A flat, mixed surface poses a particular chemical problem for a binder: greasy and aromatic side chains invite packing, but charged groups of both signs sit among them, and each one left buried without a partner is likely to cost something. The target here was a DUF433 domain-containing protein from Cyanophyceae, possibly shown as a single domain. The binder was a nanobody, a single antibody domain that reaches its target mainly through three loops, CDR1, CDR2 and CDR3. The structures and the binding outcomes below all came from a prediction model; none was measured in a laboratory.

Target sequence: MCQPESSFHFPDRQAMNMTLDELRTHLLALTPAEKTEIVHLLVQSLGNSWPGIEKVSGVVGGDACLVGTRIPVWDLVQYRHLGASDAKILEAYPQLTATHLAQAWSYAEAHPEEIQRAIEQNEAA

Starting nanobody: QVQLVESGGGLVQPGGSLRLSCAASRSIDGVEIMGWYRQAPGKERESVASHILGTITNYADSVKGRFTISRDNAKNTVYLQMNSLKPEDTAVYYCTTRDRYERGRSWGQGTQVTVSS

Co-folded model of the target and the binder:
Amino acid sequence: MCQPESSFHFPDRQAMNMTLDELRTHLLALTPAEKTEIVHLLVQSLGNSWPGIEKVSGVVGGDACLVGTRIPVWDLVQYRHLGASDAKILEAYPQLTATHLAQAWSYAEAHPEEIQRAIEQNEAA
Amino acid sequence: QVQLVESGGGLVQPGGSLRLSCAASRSIDGVEIMGWYRQAPGKERESVASHILGTITNYADSVKGRFTISRDNAKNTVYLQMNSLKPEDTAVYYCTTRDRYERGRSWGQGTQVTVSS
Repeated sequence: MCQPESSFHFPDRQAMNMTLDELRTHLLALTPAEKTEIVHLLVQSLGNSWPGIEKVSGVVGGDACLVGTRIPVWDLVQYRHLGASDAKILEAYPQLTATHLAQAWSYAEAHPEEIQRAIEQNEAA
Repeated sequence: QVQLVESGGGLVQPGGSLRLSCAASRSIDGVEIMGWYRQAPGKERESVASHILGTITNYADSVKGRFTISRDNAKNTVYLQMNSLKPEDTAVYYCTTRDRYERGRSWGQGTQVTVSS
């Protein structure tokens, strides 16, 4: 109907099931300004969804969790603050690997205020 | 929601002992942080002891060596053994717990501990 307010436009096709290679071709054809906008959107999206981390509505209030689990990153950080080693955490969560913990720690290092806020909100609850 | 009921509070002389109990209304399997907080009149609520991941304990500096937290999963109960009590330990003691898969905490109603001559 009306043109979008944005400065770029993707094809108006319904249910595009594109491969990454096909999408790459479209992305590389964008103007520099359009690429900048896409990079911003992707970084913003990844800032809340790092590898191994997801935020899912209805799962632990939408808090950042290890993907496919209900284990929030802030909970793991709290255990560490209370003196738990990685080994002890892995014993308590047998479904987790050292890679899962490394992803959680990387996320927490990049989002220290989010994690601290979540811990504080849990303590006040 | 898990309901928590504290008991074992009372009046005790300095140097005495009390054992607080916290009974949970349902199974606490999967609950990862069990803890005791206390609040003295006119003070902020403070953490006293916590029991995490089945084996790790943490204590406030003011109670280390005197207080011991433990838990009995079969009885859905957590305990706080308080030895060598001091007037400074006078407070309402609250049990708290959080399931590792839940946001927020469950809190008991509190039990009064008074350490006085």

Residues are numbered sequentially along each chain, not by an antibody scheme. On the target, the site combined Trp74, Tyr79, Leu82 and Ile89 with the charged residues Asp75, Lys88 and Glu123. In the starting model, the binder's CDR2 residues Ile52 and Leu53 packed on target Tyr79, while its CDR3 residues Arg98 and Arg105 formed salt bridges with target Asp75 and Glu123. This design was the first current lead.

## Variant 1: positions 55 and 105

The substitutions were threonine 55 to serine in CDR2 and arginine 105 to serine in CDR3. The variant came out behind in the prediction, and the starting design remained the current lead. Thr55 had only grazed target Lys88, but Arg105 had packed on Asn122 and Glu123 and paired with the latter's charge. Neither serine could be placed reliably. Serine carries no charge, so the lost salt bridge may have contributed.

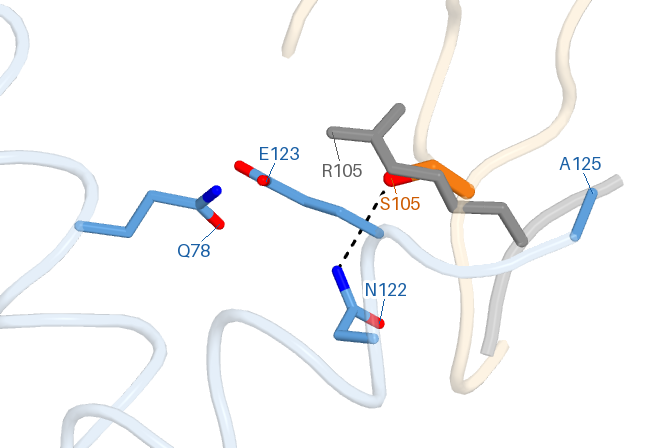
Arginine 105 to serine, with the old side chain in gray, the new one in orange and target residues Gln78, Asn122, Glu123 and Ala125 in blue. Throughout, dashed lines are the polar contacts of just the one model drawn; the text goes by what most predictions agree on, which may be fewer bonds.

## Variant 2: positions 52, 55 and 105

Isoleucine 52 to valine, in CDR2, was combined with the same two substitutions, threonine 55 to serine and arginine 105 to serine. Predicted affinity increased relative to the starting design, and this variant became the current lead. Val52 still packed on target Tyr79 and Leu82, Ser55 now hydrogen-bonded to Lys88, and Ser105 made only slight contact with Glu123. Because the two serines alone had fallen behind, the comparison isolates valine 52 as what tipped the result in their presence. Its smaller size may have let the loop settle better.

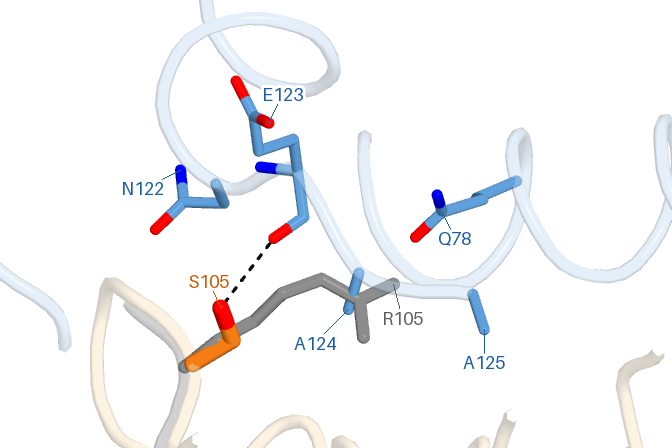
Arginine 105 to serine, shown with target residues Gln78, Asn122, Glu123, Ala124 and Ala125.

## Variant 3: positions 55 and 56

Two neighbors in CDR2 changed: serine 55 to glutamine and isoleucine 56 to valine. Computed binding went down by a wide margin, so the current lead stayed. In that lead, Ser55 hydrogen-bonded to target Lys88 and Ile56 packed on Ala84; afterward, the model gave no dependable position for either residue. Glutamine is polar like serine but considerably longer, and that extra length may not have fitted beside Lys88. The pair was not separated, so the valine may share the blame.

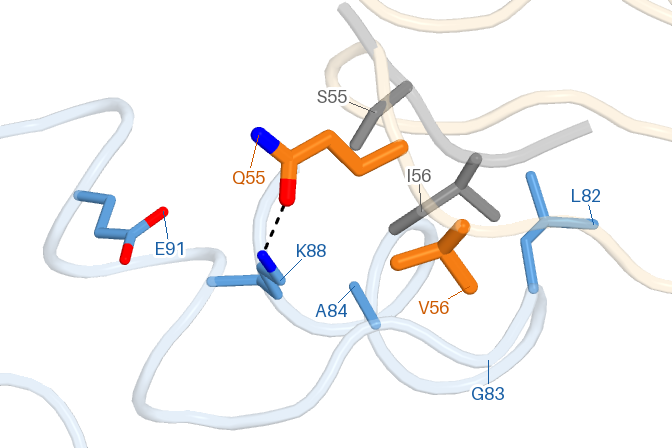
Isoleucine 56 to valine and serine 55 to glutamine, near target residues Leu82, Gly83, Ala84, Lys88 and Glu91.

## Variant 4: positions 33 and 98

Here isoleucine 33 became valine in CDR1, and arginine 98 became tryptophan in CDR3. The variant came out far behind the current lead, which was retained. Ile33 had packed on target Gln78, Tyr79 and Leu82. Arg98 had packed on Trp74, formed a salt bridge with Asp75 and hydrogen-bonded to Gln78. Neither replacement had a trustworthy placement. Tryptophan can stack on an aromatic neighbor but cannot answer the charge of Asp75, a plausible reason for part of the drop.

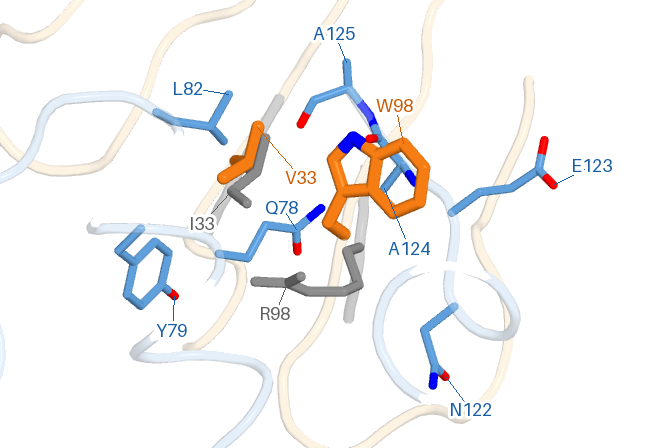
Arginine 98 to tryptophan and isoleucine 33 to valine, laid onto the earlier design's pose, with target residues Gln78, Tyr79, Leu82, Asn122, Glu123, Ala124 and Ala125.

## Variant 5: positions 96 and 101

Both substitutions fell in CDR3: threonine 96 to valine and tyrosine 101 to tryptophan. Predicted affinity decreased, and the current lead was kept. Position 96 had no lasting contact with the target before or after. Tyr101 had packed on target Arg70 and hydrogen-bonded to it through its own backbone, whereas Trp101 held no steady contact. Tryptophan is also aromatic, so its greater bulk is the likelier obstacle, although the change at 96 cannot be excluded.

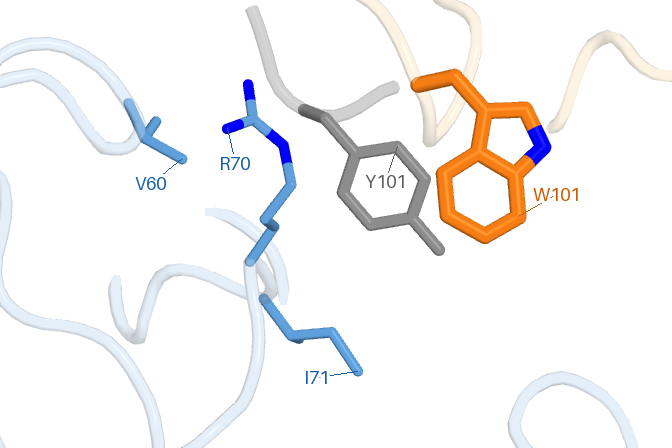
Tyrosine 101 to tryptophan, near target residues Val60, Arg70 and Ile71.

## Variant 6: positions 52, 55 and 105

This variant carried valine 52 to leucine and serine 55 to valine in CDR2, with serine 105 to arginine in CDR3. Computed binding went down sharply, leaving the current lead in place. Val52 had packed on target Tyr79 and Leu82, Ser55 had hydrogen-bonded to Lys88, and Ser105 had made little contact with Glu123. None of the new side chains settled into a reliable position. Valine 55 has no polar group with which to replace serine's hydrogen bond, which may have hurt, but the three effects remain tangled.

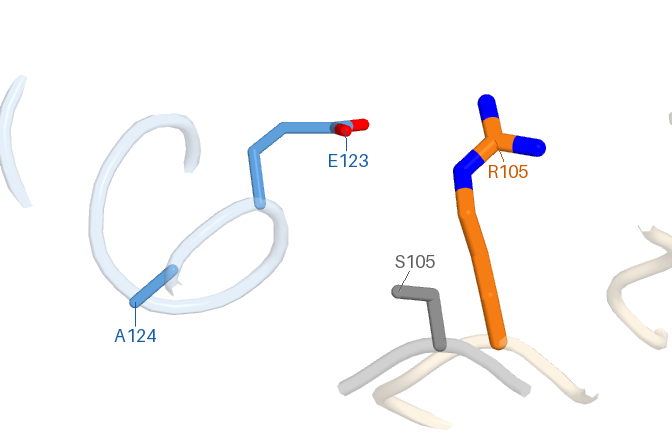
Serine 105 to arginine, near target residues Glu123 and Ala124.

## Variant 7: positions 53 and 55

Leucine 53 to glycine and serine 55 to methionine were introduced together in CDR2. The result was far behind the current lead, which carried on unchanged. Leu53 had packed on target Tyr79 and Lys88, next to the hydrogen bond from Ser55 to Lys88. After the substitutions, the model was unsure of both positions. Glycine has no side chain to pack with, so the loss of leucine's greasy surface is a reasonable suspect, with methionine 55 a possible accomplice.

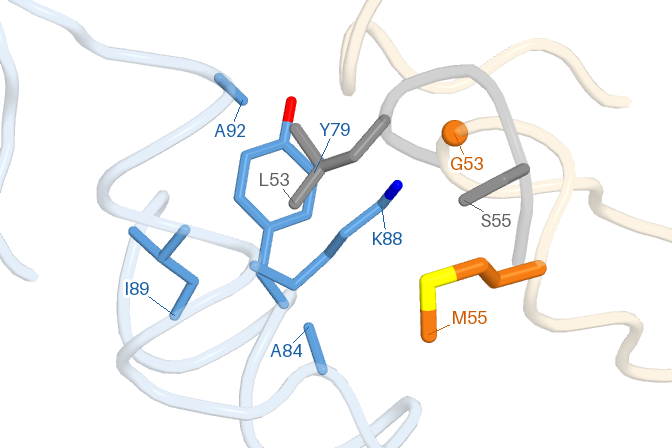
Leucine 53 to glycine and serine 55 to methionine, near target residues Tyr79, Ala84, Lys88, Ile89 and Ala92.

## Variant 8: positions 32 and 100

In CDR1, glutamate 32 became threonine; in CDR3, arginine 100 became lysine. The variant came out ahead in the prediction and became the current lead. Glu32 had only brushed target Tyr79, while Thr32 packed on that ring and hydrogen-bonded to it. Lys100 packed on Tyr93 and its side chain hydrogen-bonded to the backbone of Ala92, where Arg100 had made only slight contact. Threonine's compact, uncharged polar side chain probably suited Tyr79 better than glutamate's, but the pair shares the credit.

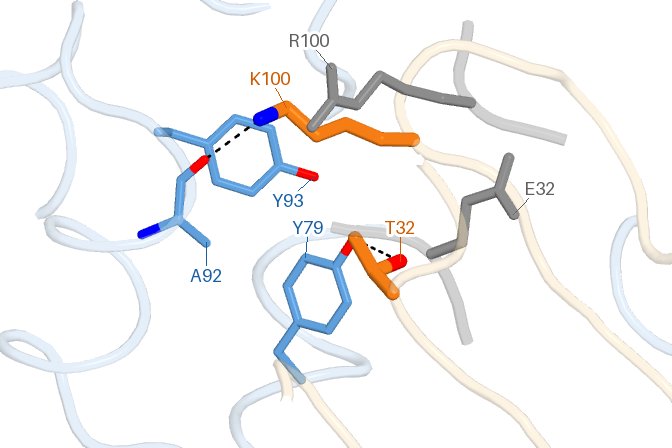
Arginine 100 to lysine and glutamate 32 to threonine, near target residues Tyr79, Ala92 and Tyr93.

## Variant 9: positions 53 and 100

The substitutions were leucine 53 to isoleucine in CDR2 and lysine 100 to threonine in CDR3. Predicted affinity decreased greatly, and the current lead held its place. Leu53 had packed on target Tyr79, Lys88 and Ile89; Lys100 had packed on Tyr93 and bonded to the backbone of Ala92. Neither new residue was located with confidence. Threonine is much shorter than lysine and may not have reached the same partners. The part played by isoleucine is unresolved.

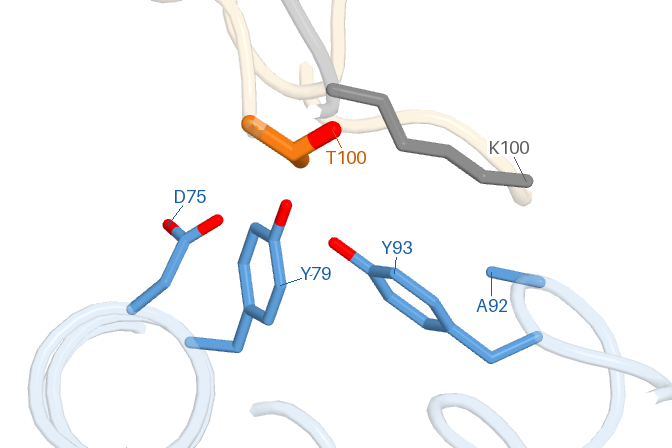
Lysine 100 to threonine, laid onto the earlier design's pose, with target residues Asp75, Tyr79, Ala92 and Tyr93.

## Variant 10: positions 32 and 104

Threonine 32 to isoleucine, in CDR1, accompanied glycine 104 to serine, in CDR3. This pair came out behind in the prediction, so the current lead did not change. Ile32 still packed on target Tyr79 but lost the hydrogen bond, as expected for a side chain with no polar group. At 104, the glycine's backbone hydrogen bond to Asn122 disappeared, and serine only skimmed Ala125. A regained hydrogen bond from Arg98 to Gln78 did not make up the difference.

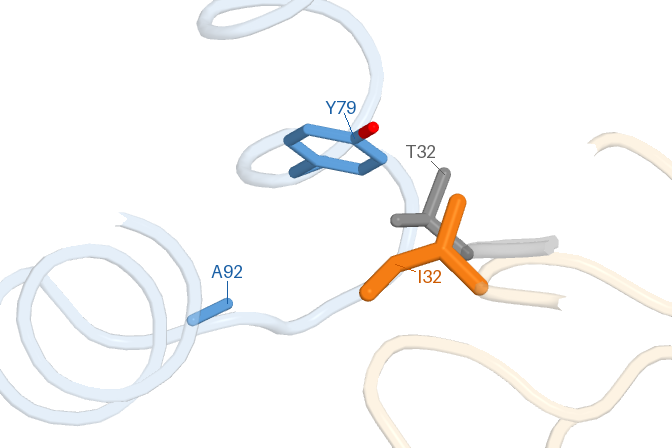
Threonine 32 to isoleucine, near target residues Tyr79 and Ala92.

## Variant 11: positions 32, 33 and 103

Two CDR1 substitutions, threonine 32 to phenylalanine and isoleucine 33 to tyrosine, joined arginine 103 to valine in CDR3. Computed binding went down by a large amount, and the current lead stood. Phe32 left target Tyr79 for Ala92 and Tyr93; Tyr33 kept only Leu82 from isoleucine's former partners. Val103 still packed on Val60 but gave up arginine's salt bridge with Asp63. Phenylalanine, like isoleucine before it, could not supply threonine's hydrogen bond to Tyr79, which may explain part of the loss.

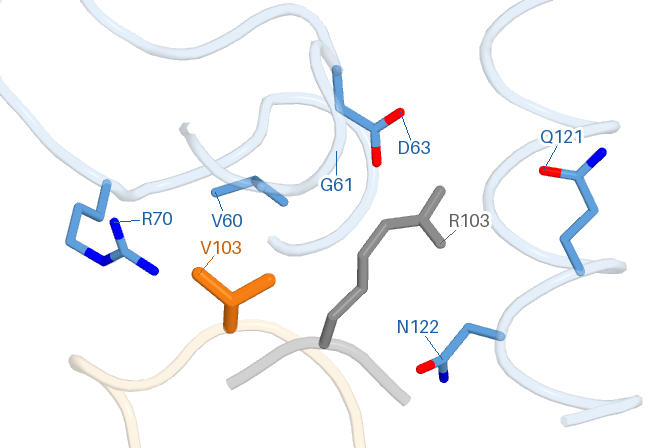
Arginine 103 to valine, near target residues Val60, Gly61, Asp63, Arg70, Gln121 and Asn122.

## Variant 12: positions 98, 100 and 101

Three CDR3 positions changed: arginine 98 to isoleucine, lysine 100 to phenylalanine and tyrosine 101 to threonine. The variant fell far behind the current lead, which was retained. Beforehand, Arg98 had packed on target Trp74 and paired with Asp75, Lys100 had held Ala92 and Tyr93, and Tyr101 had hydrogen-bonded to Gln95. The model could not fix any of the three replacements in place. Isoleucine has no charge to offer Asp75, one likely contributor among several.

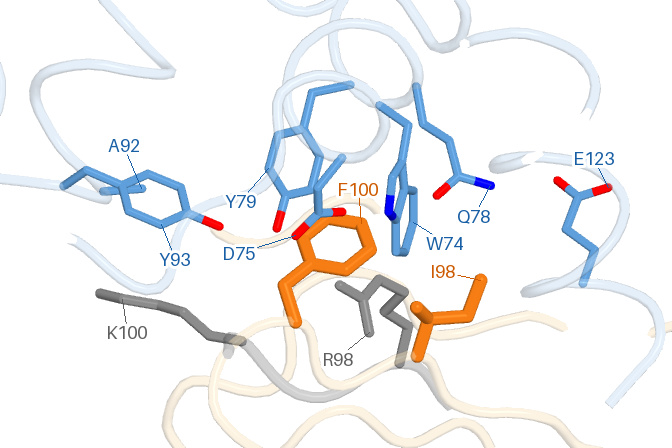
Lysine 100 to phenylalanine and arginine 98 to isoleucine, laid onto the earlier design's pose, with target residues Trp74, Asp75, Gln78, Tyr79, Ala92, Tyr93 and Glu123.

## Variant 13: positions 34 and 105

Methionine 34 to leucine, in CDR1, was paired with serine 105 to arginine, in CDR3. Predicted affinity was essentially unchanged, and the current lead was not replaced. Position 34 had no steady contact with the target in either version. Ser105 had hydrogen-bonded to target Asn122 through both its backbone and its side chain, whereas Arg105 touched Asn122, Glu123 and their neighbors only lightly. The contacts do not explain why losing those bonds made so little difference.

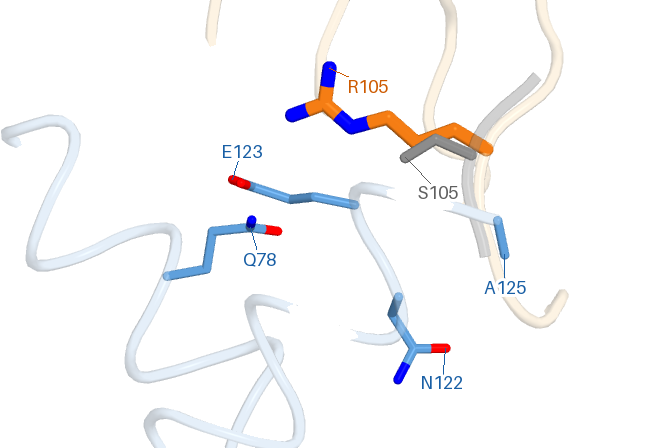
Serine 105 to arginine, near target residues Gln78, Asn122, Glu123 and Ala125.

## Variant 14: positions 57 and 99

The substitutions were threonine 57 to leucine in CDR2 and aspartate 99 to histidine in CDR3. The variant came out ahead in the prediction and became the current lead. Neither position held a steady contact with the target, before or after, so the interface offers no explanation. An indirect effect on the loops is possible, but nothing in the contacts demonstrates it, and the two substitutions were never tested apart.

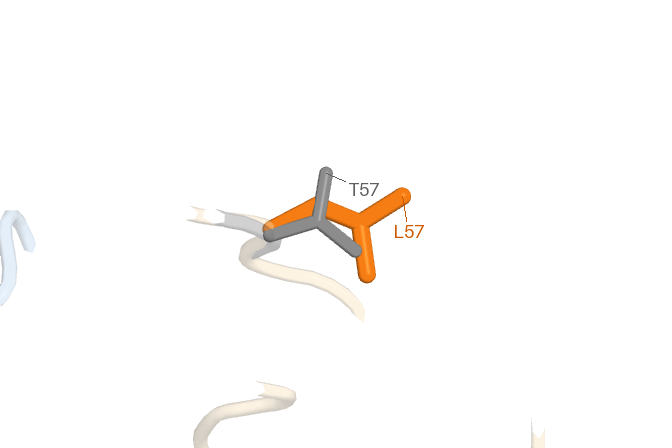
Threonine 57 to leucine, with no target residue close enough to be drawn.

## Variant 15: positions 100 and 105

Both changes lay in CDR3: lysine 100 to arginine and serine 105 to tyrosine. Computed binding went up, and this variant became the current lead. Arg100 kept lysine's contacts, packing on target Tyr93 and bonding to the backbone of Ala92. Tyr105 packed on Trp74, Asn122 and Glu123 while keeping its backbone bond to Asn122. Its large aromatic ring plausibly helped by covering more surface, though arginine 100 came with it. The salt bridge from Arg103 to Asp63 vanished without preventing the gain.

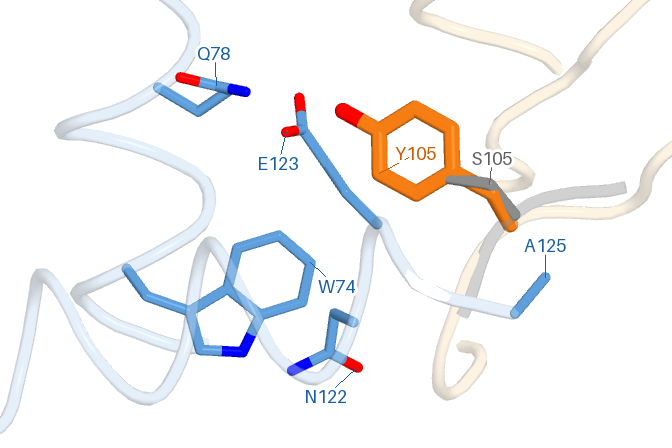
Serine 105 to tyrosine, near target residues Trp74, Gln78, Asn122, Glu123 and Ala125.

## Variant 16: positions 55 and 98

Serine 55 to aspartate, in CDR2, was combined with arginine 98 to methionine, in CDR3. The variant came out far behind in the prediction, and the current lead remained. Asp55 exchanged serine's hydrogen bond to target Lys88 for a salt bridge, and Met98 packed on Trp74 and Tyr79. Methionine, however, is uncharged and left Asp75 without its partner, which may have outweighed the new contacts. Aspartate's own effect cannot be read separately.

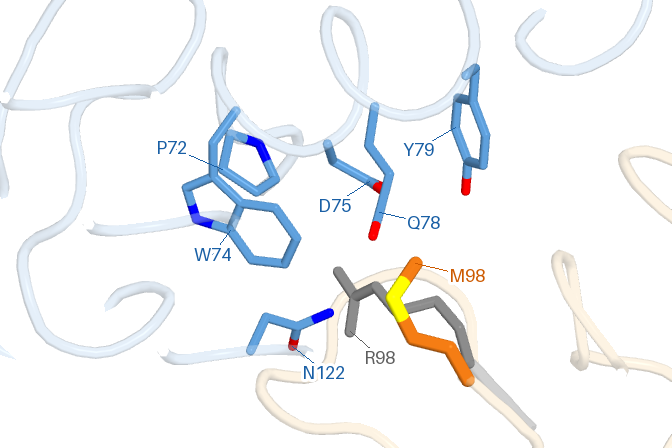
Arginine 98 to methionine, near target residues Pro72, Trp74, Asp75, Gln78, Tyr79 and Asn122.

## The best design

The best design overall was the variant with arginine 100 and tyrosine 105, predicted to bind far better than the starting nanobody. It differed from the start at positions 32, 52, 55, 57, 99 and 105; position 100 had returned to its original arginine.

Best nanobody: QVQLVESGGGLVQPGGSLRLSCAASRSIDGVTIMGWYRQAPGKERESVASHVLGSILNYADSVKGRFTISRDNAKNTVYLQMNSLKPEDTAVYYCTTRHRYERGYSWGQGTQVTVSS

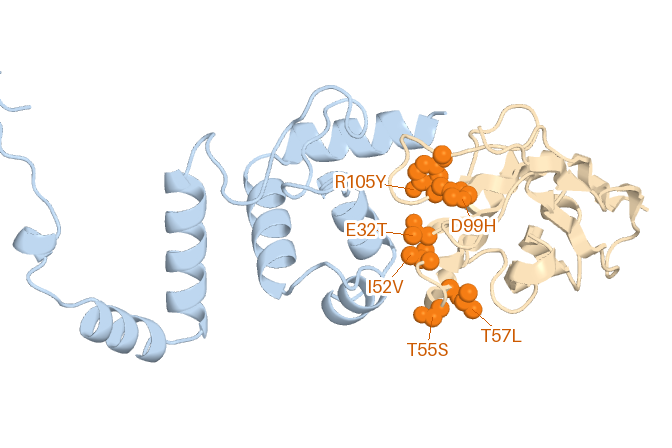
The whole complex, with the target in pale blue, the binder in pale orange and the side chains that differ from the start as orange spheres.

## What this target wants from a binder

The predictions favor a positive charge at binder position 98, packed on target Trp74 and paired with Asp75. Tryptophan, isoleucine and methionine there all accompanied large losses, though always alongside other substitutions. Position 100 favored a long, positively charged side chain: lysine and arginine both served, while threonine and phenylalanine appeared only in variants that fell far behind.

In CDR2, the predictions favor a snug, greasy surface against Tyr79 and Leu82. Valine 52 has the clearest support, leucine 53 and isoleucine 56 less direct support. Serine suited position 55, beside Lys88; longer, greasy or acidic replacements all came with large drops, but never alone. In CDR1, threonine 32 combined packing with a hydrogen bond to Tyr79, and isoleucine 33 was best left alone.

In CDR3, tyrosine 101 and glycine 104 looked worth keeping. Position 105 was more forgiving, with tyrosine the most promising choice. The gain that came with leucine 57 and histidine 99 remains unexplained. Above all, the predictions advise against leaving Asp75 without a positive partner, and against trading a fitted side chain for a bulkier one merely to gain contact.